The target was a phage tail assembly chaperone-like domain-containing protein from unclassified Caudoviricetes: MKTHIVNCKTGKSEIKDLTSEEISKVEEEKKLWNEKAFDRSMQRLRINRNNKLAETDFFSLSDVTMSSEMETYRQELRDITEGLTTVEQVEAVEFPAKPS

The starting nanobody, numbered sequentially along its chain, was: QVQLVESGGGLVQAGGSLRLSCAASGSIIYIIRMGWYRQAPGKQRELVATISSGGRITYADSVKGRFTISRDNAKNTVYLQMNSLKPEDTAVYYCRHRLLTKYKYGPYWGQGTQVTVSS

Modelled complex:
């Protein structure tokens, strides 16, 4: 990995290898940037999931009997984030179909 | 890529038992929920049982107390132990899983296995 430097006394540009410390810092910054993107994508997924749960909250009322299909749908929504570790995985999520 | 294959179906007399298996194969990262559905002739496909990765189980009312779902995560296999079988249980049984691959997180279906319960 290389960088351009300019010698302030001569005005000449030079190409120089990054030190081990500079390489480590670049890799750490890249990791943090990627982690924040994942957190944002997960937050968006949770919002969408919570909206879908809210659409069916009527069936969770104490005097309403919830079908096994609706119970399973809501469980799948609650579990939708399980096992996801990358932005690509989050973007590949297909929400379960709402039962009739 | 991903295949779900059911086995263990067959003909059995009322009051008997069968054990269904569904093995999942292919490039699977994670299986979030495993399940069984069935479809009798002329009827809509209906839920029978599901089990999540955390062990949360749901049964249809019609099978509670008679059927037991379990999973073996090491083999990516789900089982349905069906006891006290009735003619009304006659159907094609499908496994359905919600799982994560490189390109999709969503439902996958097996081809089905016939269960016939004679009176």
């Amino acid at each position: 990995m290389k960088t351009h430097i300019v010698n302030c006394k001569t005005g000449k540009s030079e190409i120089k290898d990054l030190t081990s410390e500079e390489i480590s810092k670049v890799e750490e910054e890249k990791k943090l940037w990627n982690e924040k993107a994942f957190d944002r994508s997960m937050q968006r997924l949770r919002i969408n999931r919570n909206n879908k749960l809210a659409e069916t909250d009527f069936f969770s009322l104490s005097d309403v009997t919830m079908s096994s299909e609706m119970e399973t749908y809501r469980q799948e929504l609650r579990d939708i984030t399980e096992g996801l570790t990358t932005v690509e995985q989050v973007e590949a999520v297909e929400f379960p179909a709402k039962p009739s | 890529q991903v295949q779900l294959v059911e086995s263990g179906g067959g003909l059995v007399q009322a009051g008997g038992s069968l054990r269904l298996s569904c093995a999942a194969s292919g490039s699977i990262i994670y299986i979030i929920r495993m399940g069984w559905y069935r479809q009798a002739p002329g009827k809509q496909r209906e839920l029978v049982a599901t089990i999540s990765s955390g062990g949360r189980i749901t049964y249809a009312d019609s099978v509670k107390g008679r059927f037991t779902i379990s999973r073996d995560n090491a083999k990516n296999t789900v089982y349905l132990q069906m006891n006290s079988l009735k003619p009304e249980d006659t159907a094609v049984y499908y496994c359905r899983h919600r799982l994560l691959t490189k390109y999709k997180y969503g439902p996958y279906w097996g081809q089905g296995t016939q269960v016939t319960v004679s009176s």

All structures and outcomes here were predicted by computation and assessment of the interface, not measured.

Once L100K+P107F was made, the nanobody was predicted to grip the target far more loosely than the starting design, the first incumbent. In CDR3, L100 had rested against the target's L84 and Q89, while P107 only grazed its E94. The variant could not be placed reliably. A charge beside a leucine or the loss of proline's rigidity might have been responsible.

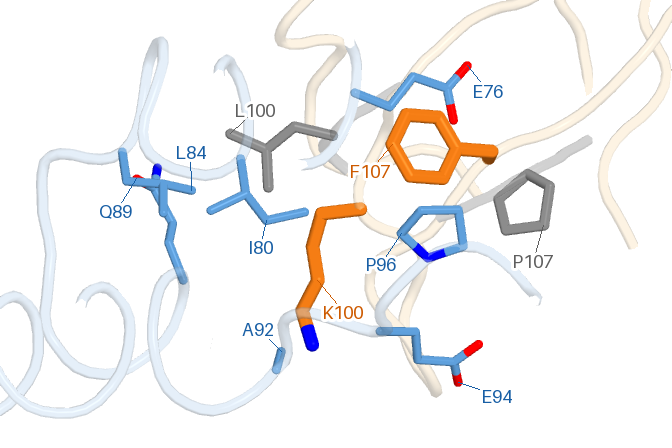
L100K+P107F near the target's L84, Q89 and E94, with old side chains gray, new ones orange and target residues blue. Throughout, dashed lines are the polar contacts of just the one model drawn; the description keeps to bonds found in a majority of the models.

After Y30F+S53K, the predicted affinity was higher. Y30 in CDR1 and S53 in CDR2 had both hydrogen-bonded to the target's E82. Lacking the hydroxyl, F30 lay against the target's G83, while K53 only brushed E82 and the binder's I32 came to rest on it. Some CDR3 contacts also vanished, so the gain had no obvious explanation. Both mutations were kept.

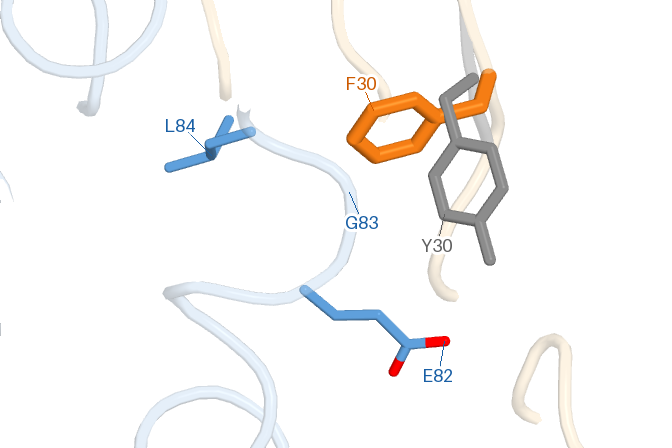
Y30F beside the target's E82, G83 and L84.

Of the incumbent and F30V+R98I, the better predicted binder was by far the incumbent. Valine removed the ring lying on the target's G83. In CDR3, isoleucine replaced an arginine that had touched the target's E76 and hydrogen-bonded to its E94 backbone. No dependable binding arrangement emerged, perhaps because these shorter side chains lacked the reach.

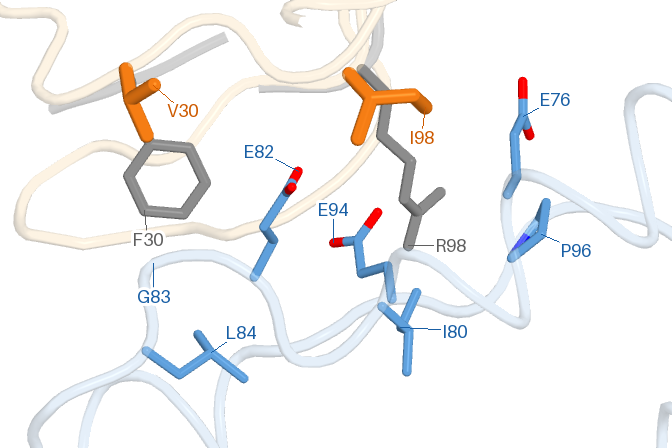
F30V+R98I near the target's E76, G83 and E94.

For K53N+G106H, the computed verdict was a severely impaired binder. K53 and the CDR3 residue G106 had made only glancing contact with the target's E82 and E94, respectively. Such slight contacts did not explain why the modelled complex became unreliable.

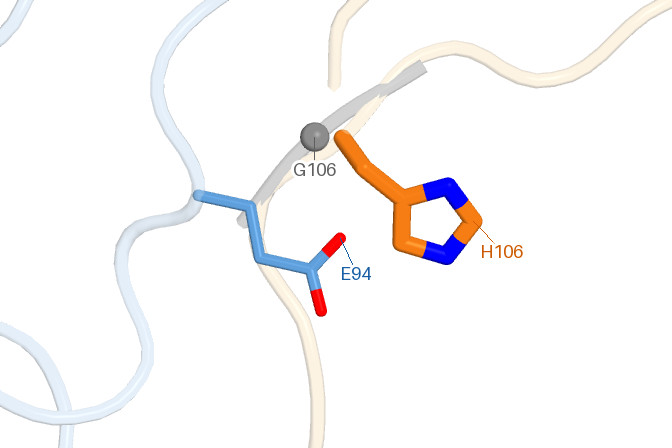
G106H beside the target's E94.

With I32N+G106R, the nanobody was expected to hold the target more tightly than the incumbent did. In CDR1, N32 merely skimmed the target's D79 and E82, giving up isoleucine's packing on E82. R106 settled against the target's E94, and the binder's Y105 packed on the target's I80. Polar and positive side chains plausibly suited these acidic surroundings, and the pair was carried forward.

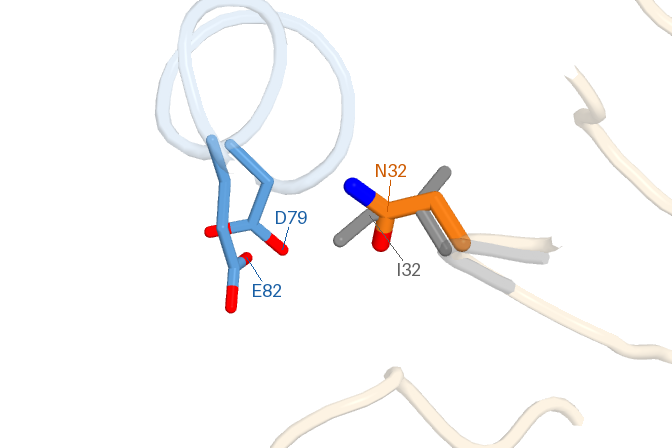
I32N beside the target's D79 and E82.

After L100A+Y103S, the modelled affinity was lower. Alanine lost the leucine's contact with the target's Q89, whereas CDR3 position 103 scarcely reached the target's A92 with either side chain. The lost packing at position 100 seemed the likelier cause.

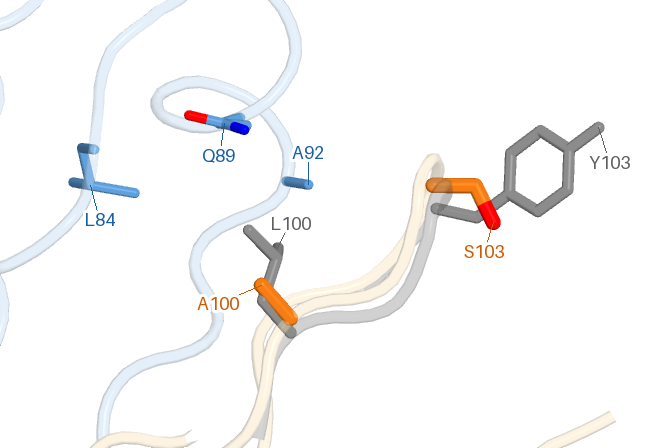
L100A+Y103S near the target's L84, Q89 and A92.

Between the incumbent and F30S+R106E, the prediction strongly favored the incumbent. F30 had been covering the target's G83 and L84, and R106 had leaned on its E94. The variant had no trustworthy placement. Serine offered little nonpolar surface and glutamate risked repelling E94, so either could have done the damage.

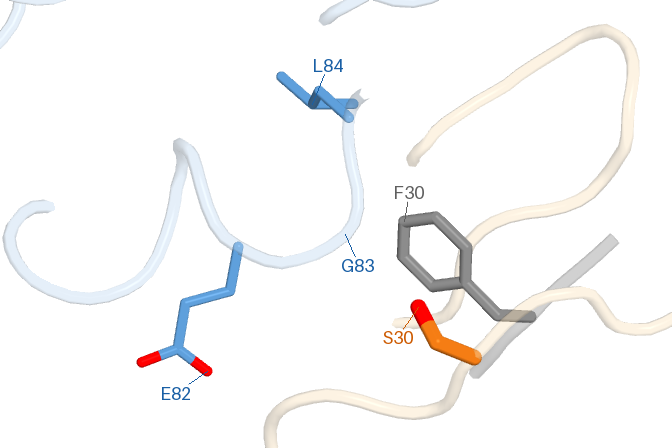
F30S beside the target's E82, G83 and L84.

The predicted verdict on R33Y+K53Y was a much weaker binder. In CDR1, R33 had touched the target's Q75 and E76, hydrogen-bonding to Q75 and forming a salt bridge with its D79. Y33 touched all three and made hydrogen bonds, but could not pair charges, although the binder's R56 took up a bridge to D79. Y53 still only grazed the target's E82. Plentiful contacts were no guarantee of a favorable prediction.

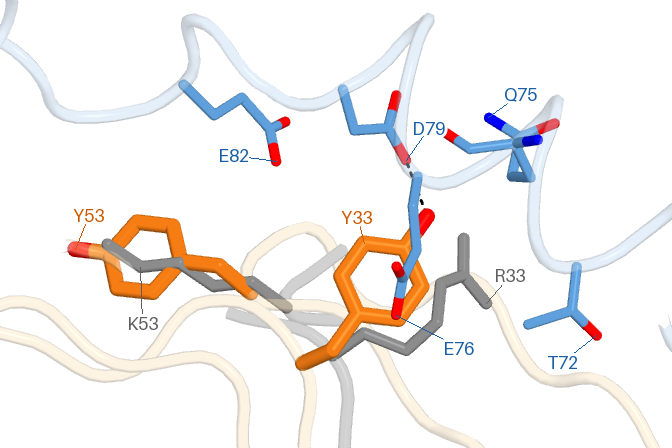
R33Y+K53Y near the target's Q75, E76, D79 and E82.

Once T50D+R96L was introduced, the predicted grip was far looser. In CDR2, D50 pressed on the target's T72, which threonine had hardly reached. In CDR3, L96 lost arginine's salt bridge to the target's E76 and found no lasting contact. Hydrogen bonds to the target's Q75 also disappeared. Adding negative charge while removing positive charge probably suited this acidic helix poorly.

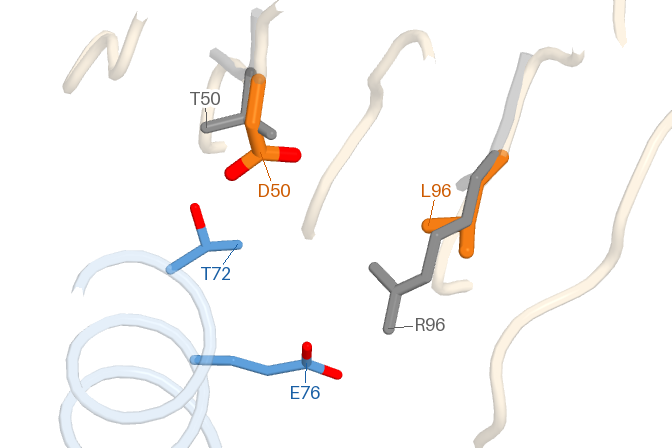
T50D+R96L beside the target's T72 and E76.

After R33K+Y59E, the computed affinity was much lower. Lysine kept the charge but not arginine's bonds, only brushing the target's T72, Q75 and E76, while the binder's R56 again bridged to the target's D79. In CDR2, E59 lost tyrosine's faint contact with the target's S68. Positive charge alone seemed not to reproduce R33's interactions, though the added acid could also have hurt.

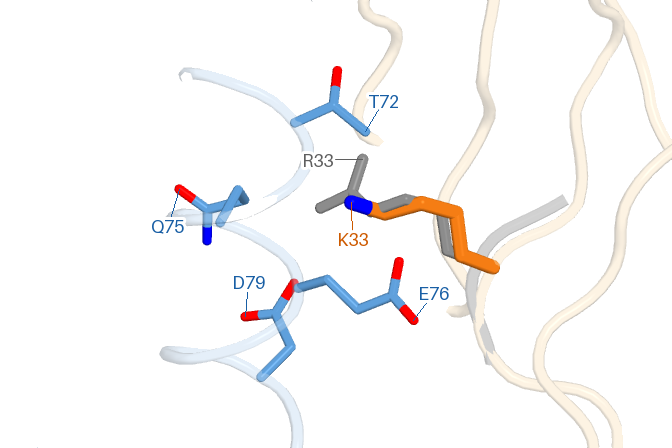
R33K near the target's T72, Q75, E76 and D79.

Of the incumbent and S52T+R56P, the incumbent was predicted to bind far better. In CDR2, position 52 stayed at the fringe of the target's D79, while proline abandoned R56's packing on the target's Q75. The binder's R33 and T58 lost their hydrogen bonds to Q75 too, suggesting that proline may have disturbed its neighbors.

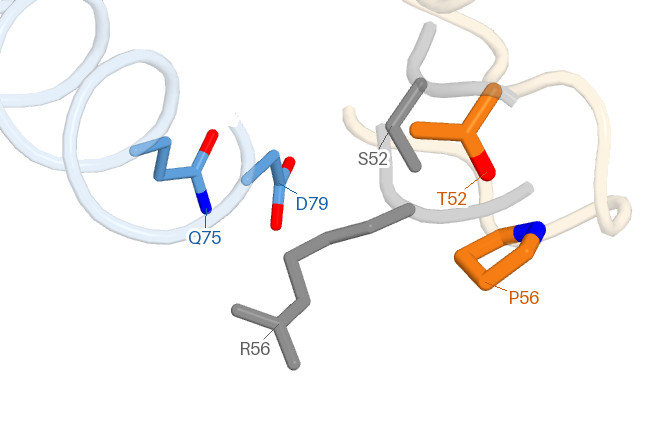
S52T+R56P beside the target's Q75 and D79.

For R98W+L100I, the modelled verdict was a greatly impaired binder. W98 lay across the target's E94, F95 and P96, but gave up R98's salt bridge to the target's E76 and hydrogen bond to the E94 backbone. I100 kept contact with the target's Q89 and added its L84. The extra packing apparently did not compensate, perhaps because tryptophan no longer engaged E76.

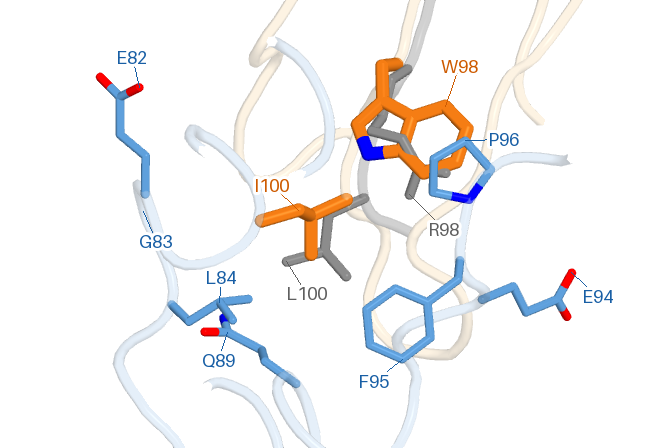
R98W+L100I near the target's L84, Q89, E94, F95 and P96.

With F30Y+R33S, the nanobody was expected to grip about as tightly as the incumbent, which stayed in place. Y30 regained its hydrogen bond to the target's E82 but left its L84. S33 exchanged arginine's bonds with the target's Q75 and D79 for a hydrogen bond to its E76, and the binder's T50 bonded to the target's T72. The D79 salt bridge thus appeared replaceable.

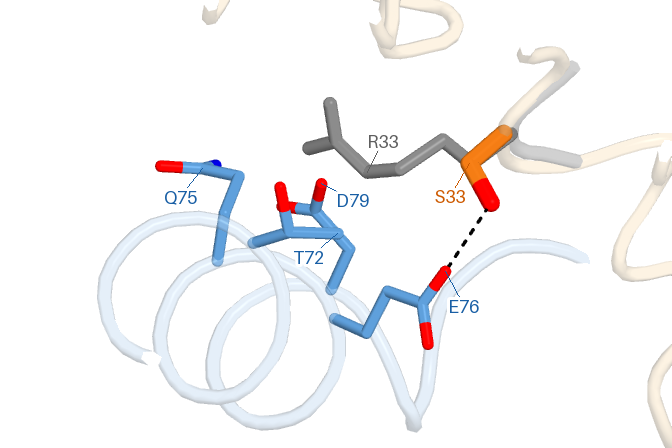
R33S near the target's T72, Q75, E76 and D79.

After R33S+R98Y, the predicted affinity was higher. S33 again bonded to the target's E76, and the binder's T50 to the target's T72, while the binder's N32 now bonded to the E76 backbone. Y98 surrendered a salt bridge but kept the hydrogen bond to the target's E94 backbone and packed against its E76, I80 and P96. Tyrosine seemed to suit this mixed polar and nonpolar patch, possibly helped by the room serine left. This variant became the incumbent.

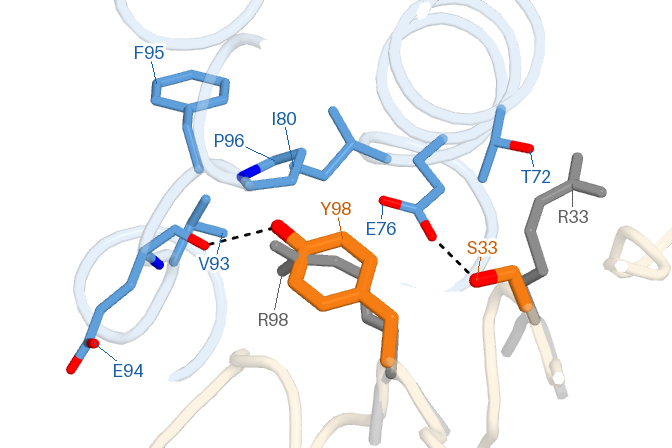
R33S+R98Y near the target's T72, E76, I80, E94 and P96.

Between the incumbent and I29Y+Y98L, neither was the better predicted binder. In CDR1, Y29 turned a marginal contact with the target's Q89 into packing. L98 still touched the target's E76 but lost its I80, P96 and the E94 backbone bond. Gain and loss may have cancelled, and the incumbent was retained.

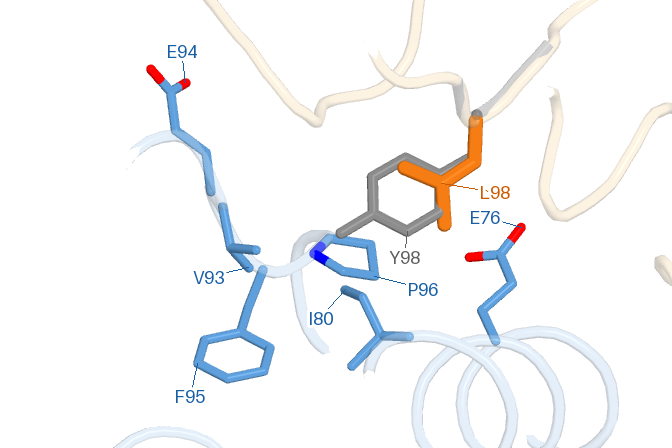
Y98L near the target's E76, I80, E94 and P96.

The computed verdict on T58S+R96Y was an equivalent binder. In CDR2, S58 preserved threonine's contact with the target's S68 and hydrogen bond to its E71. Y96 replaced the salt bridge to the target's E76 with a hydrogen bond and packing, suggesting that a neutral polar partner could serve. The incumbent stood.

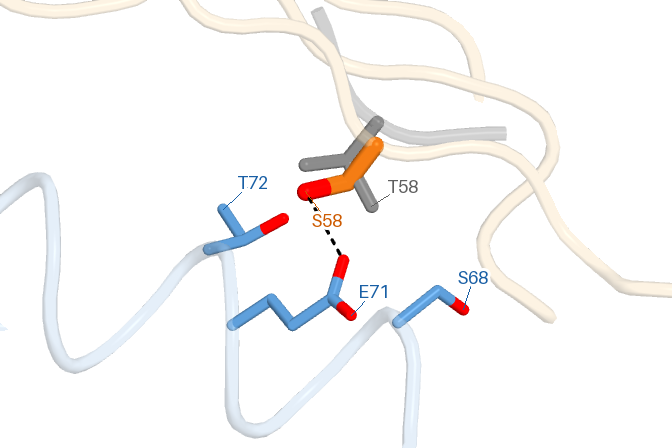
T58S near the target's S68, E71 and T72.

The best design carried Y30F+I32N+R33S+S53K+R98Y+G106R and was predicted, with a confident interface, to bind far better than the start: QVQLVESGGGLVQAGGSLRLSCAASGSIIFINSMGWYRQAPGKQRELVATISKGGRITYADSVKGRFTISRDNAKNTVYLQMNSLKPEDTAVYYCRHYLLTKYKYRPYWGQGTQVTVSS

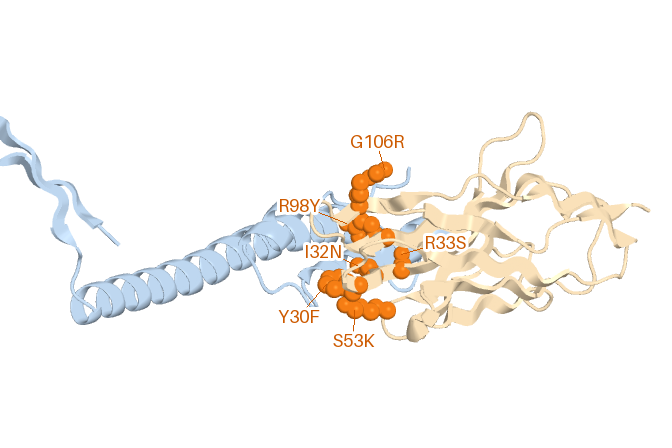
The final complex, with the target pale blue, the binder pale orange and side chains differing from the start as orange spheres.

Because mutations came in pairs, individual preferences remained inferences. The predictions favored surrounding the target's E76 with hydrogen-bonding partners: asparagine at binder position 32, serine at 33, and arginine or tyrosine at 96. Along the same helix, the binder's T50, R56 and a small hydroxyl side chain at 58 met the target's T72, Q75 and E71, respectively.

On the adjoining surface, the predictions favored an aromatic ring at binder position 30 near the target's G83, lysine at 53 by its E82, and leucine at 100 against its Q89. The binder's Y98 and Y105 covered the target's nonpolar I80, L84, V93 and P96 and bonded to its backbone, while the binder's K104 and R106 attended the target's E94. The predictions disfavored variants that added acidic residues, put small side chains at binder positions 30 or 100, or introduced lysine or tyrosine at 33, proline at 56 or tryptophan at 98.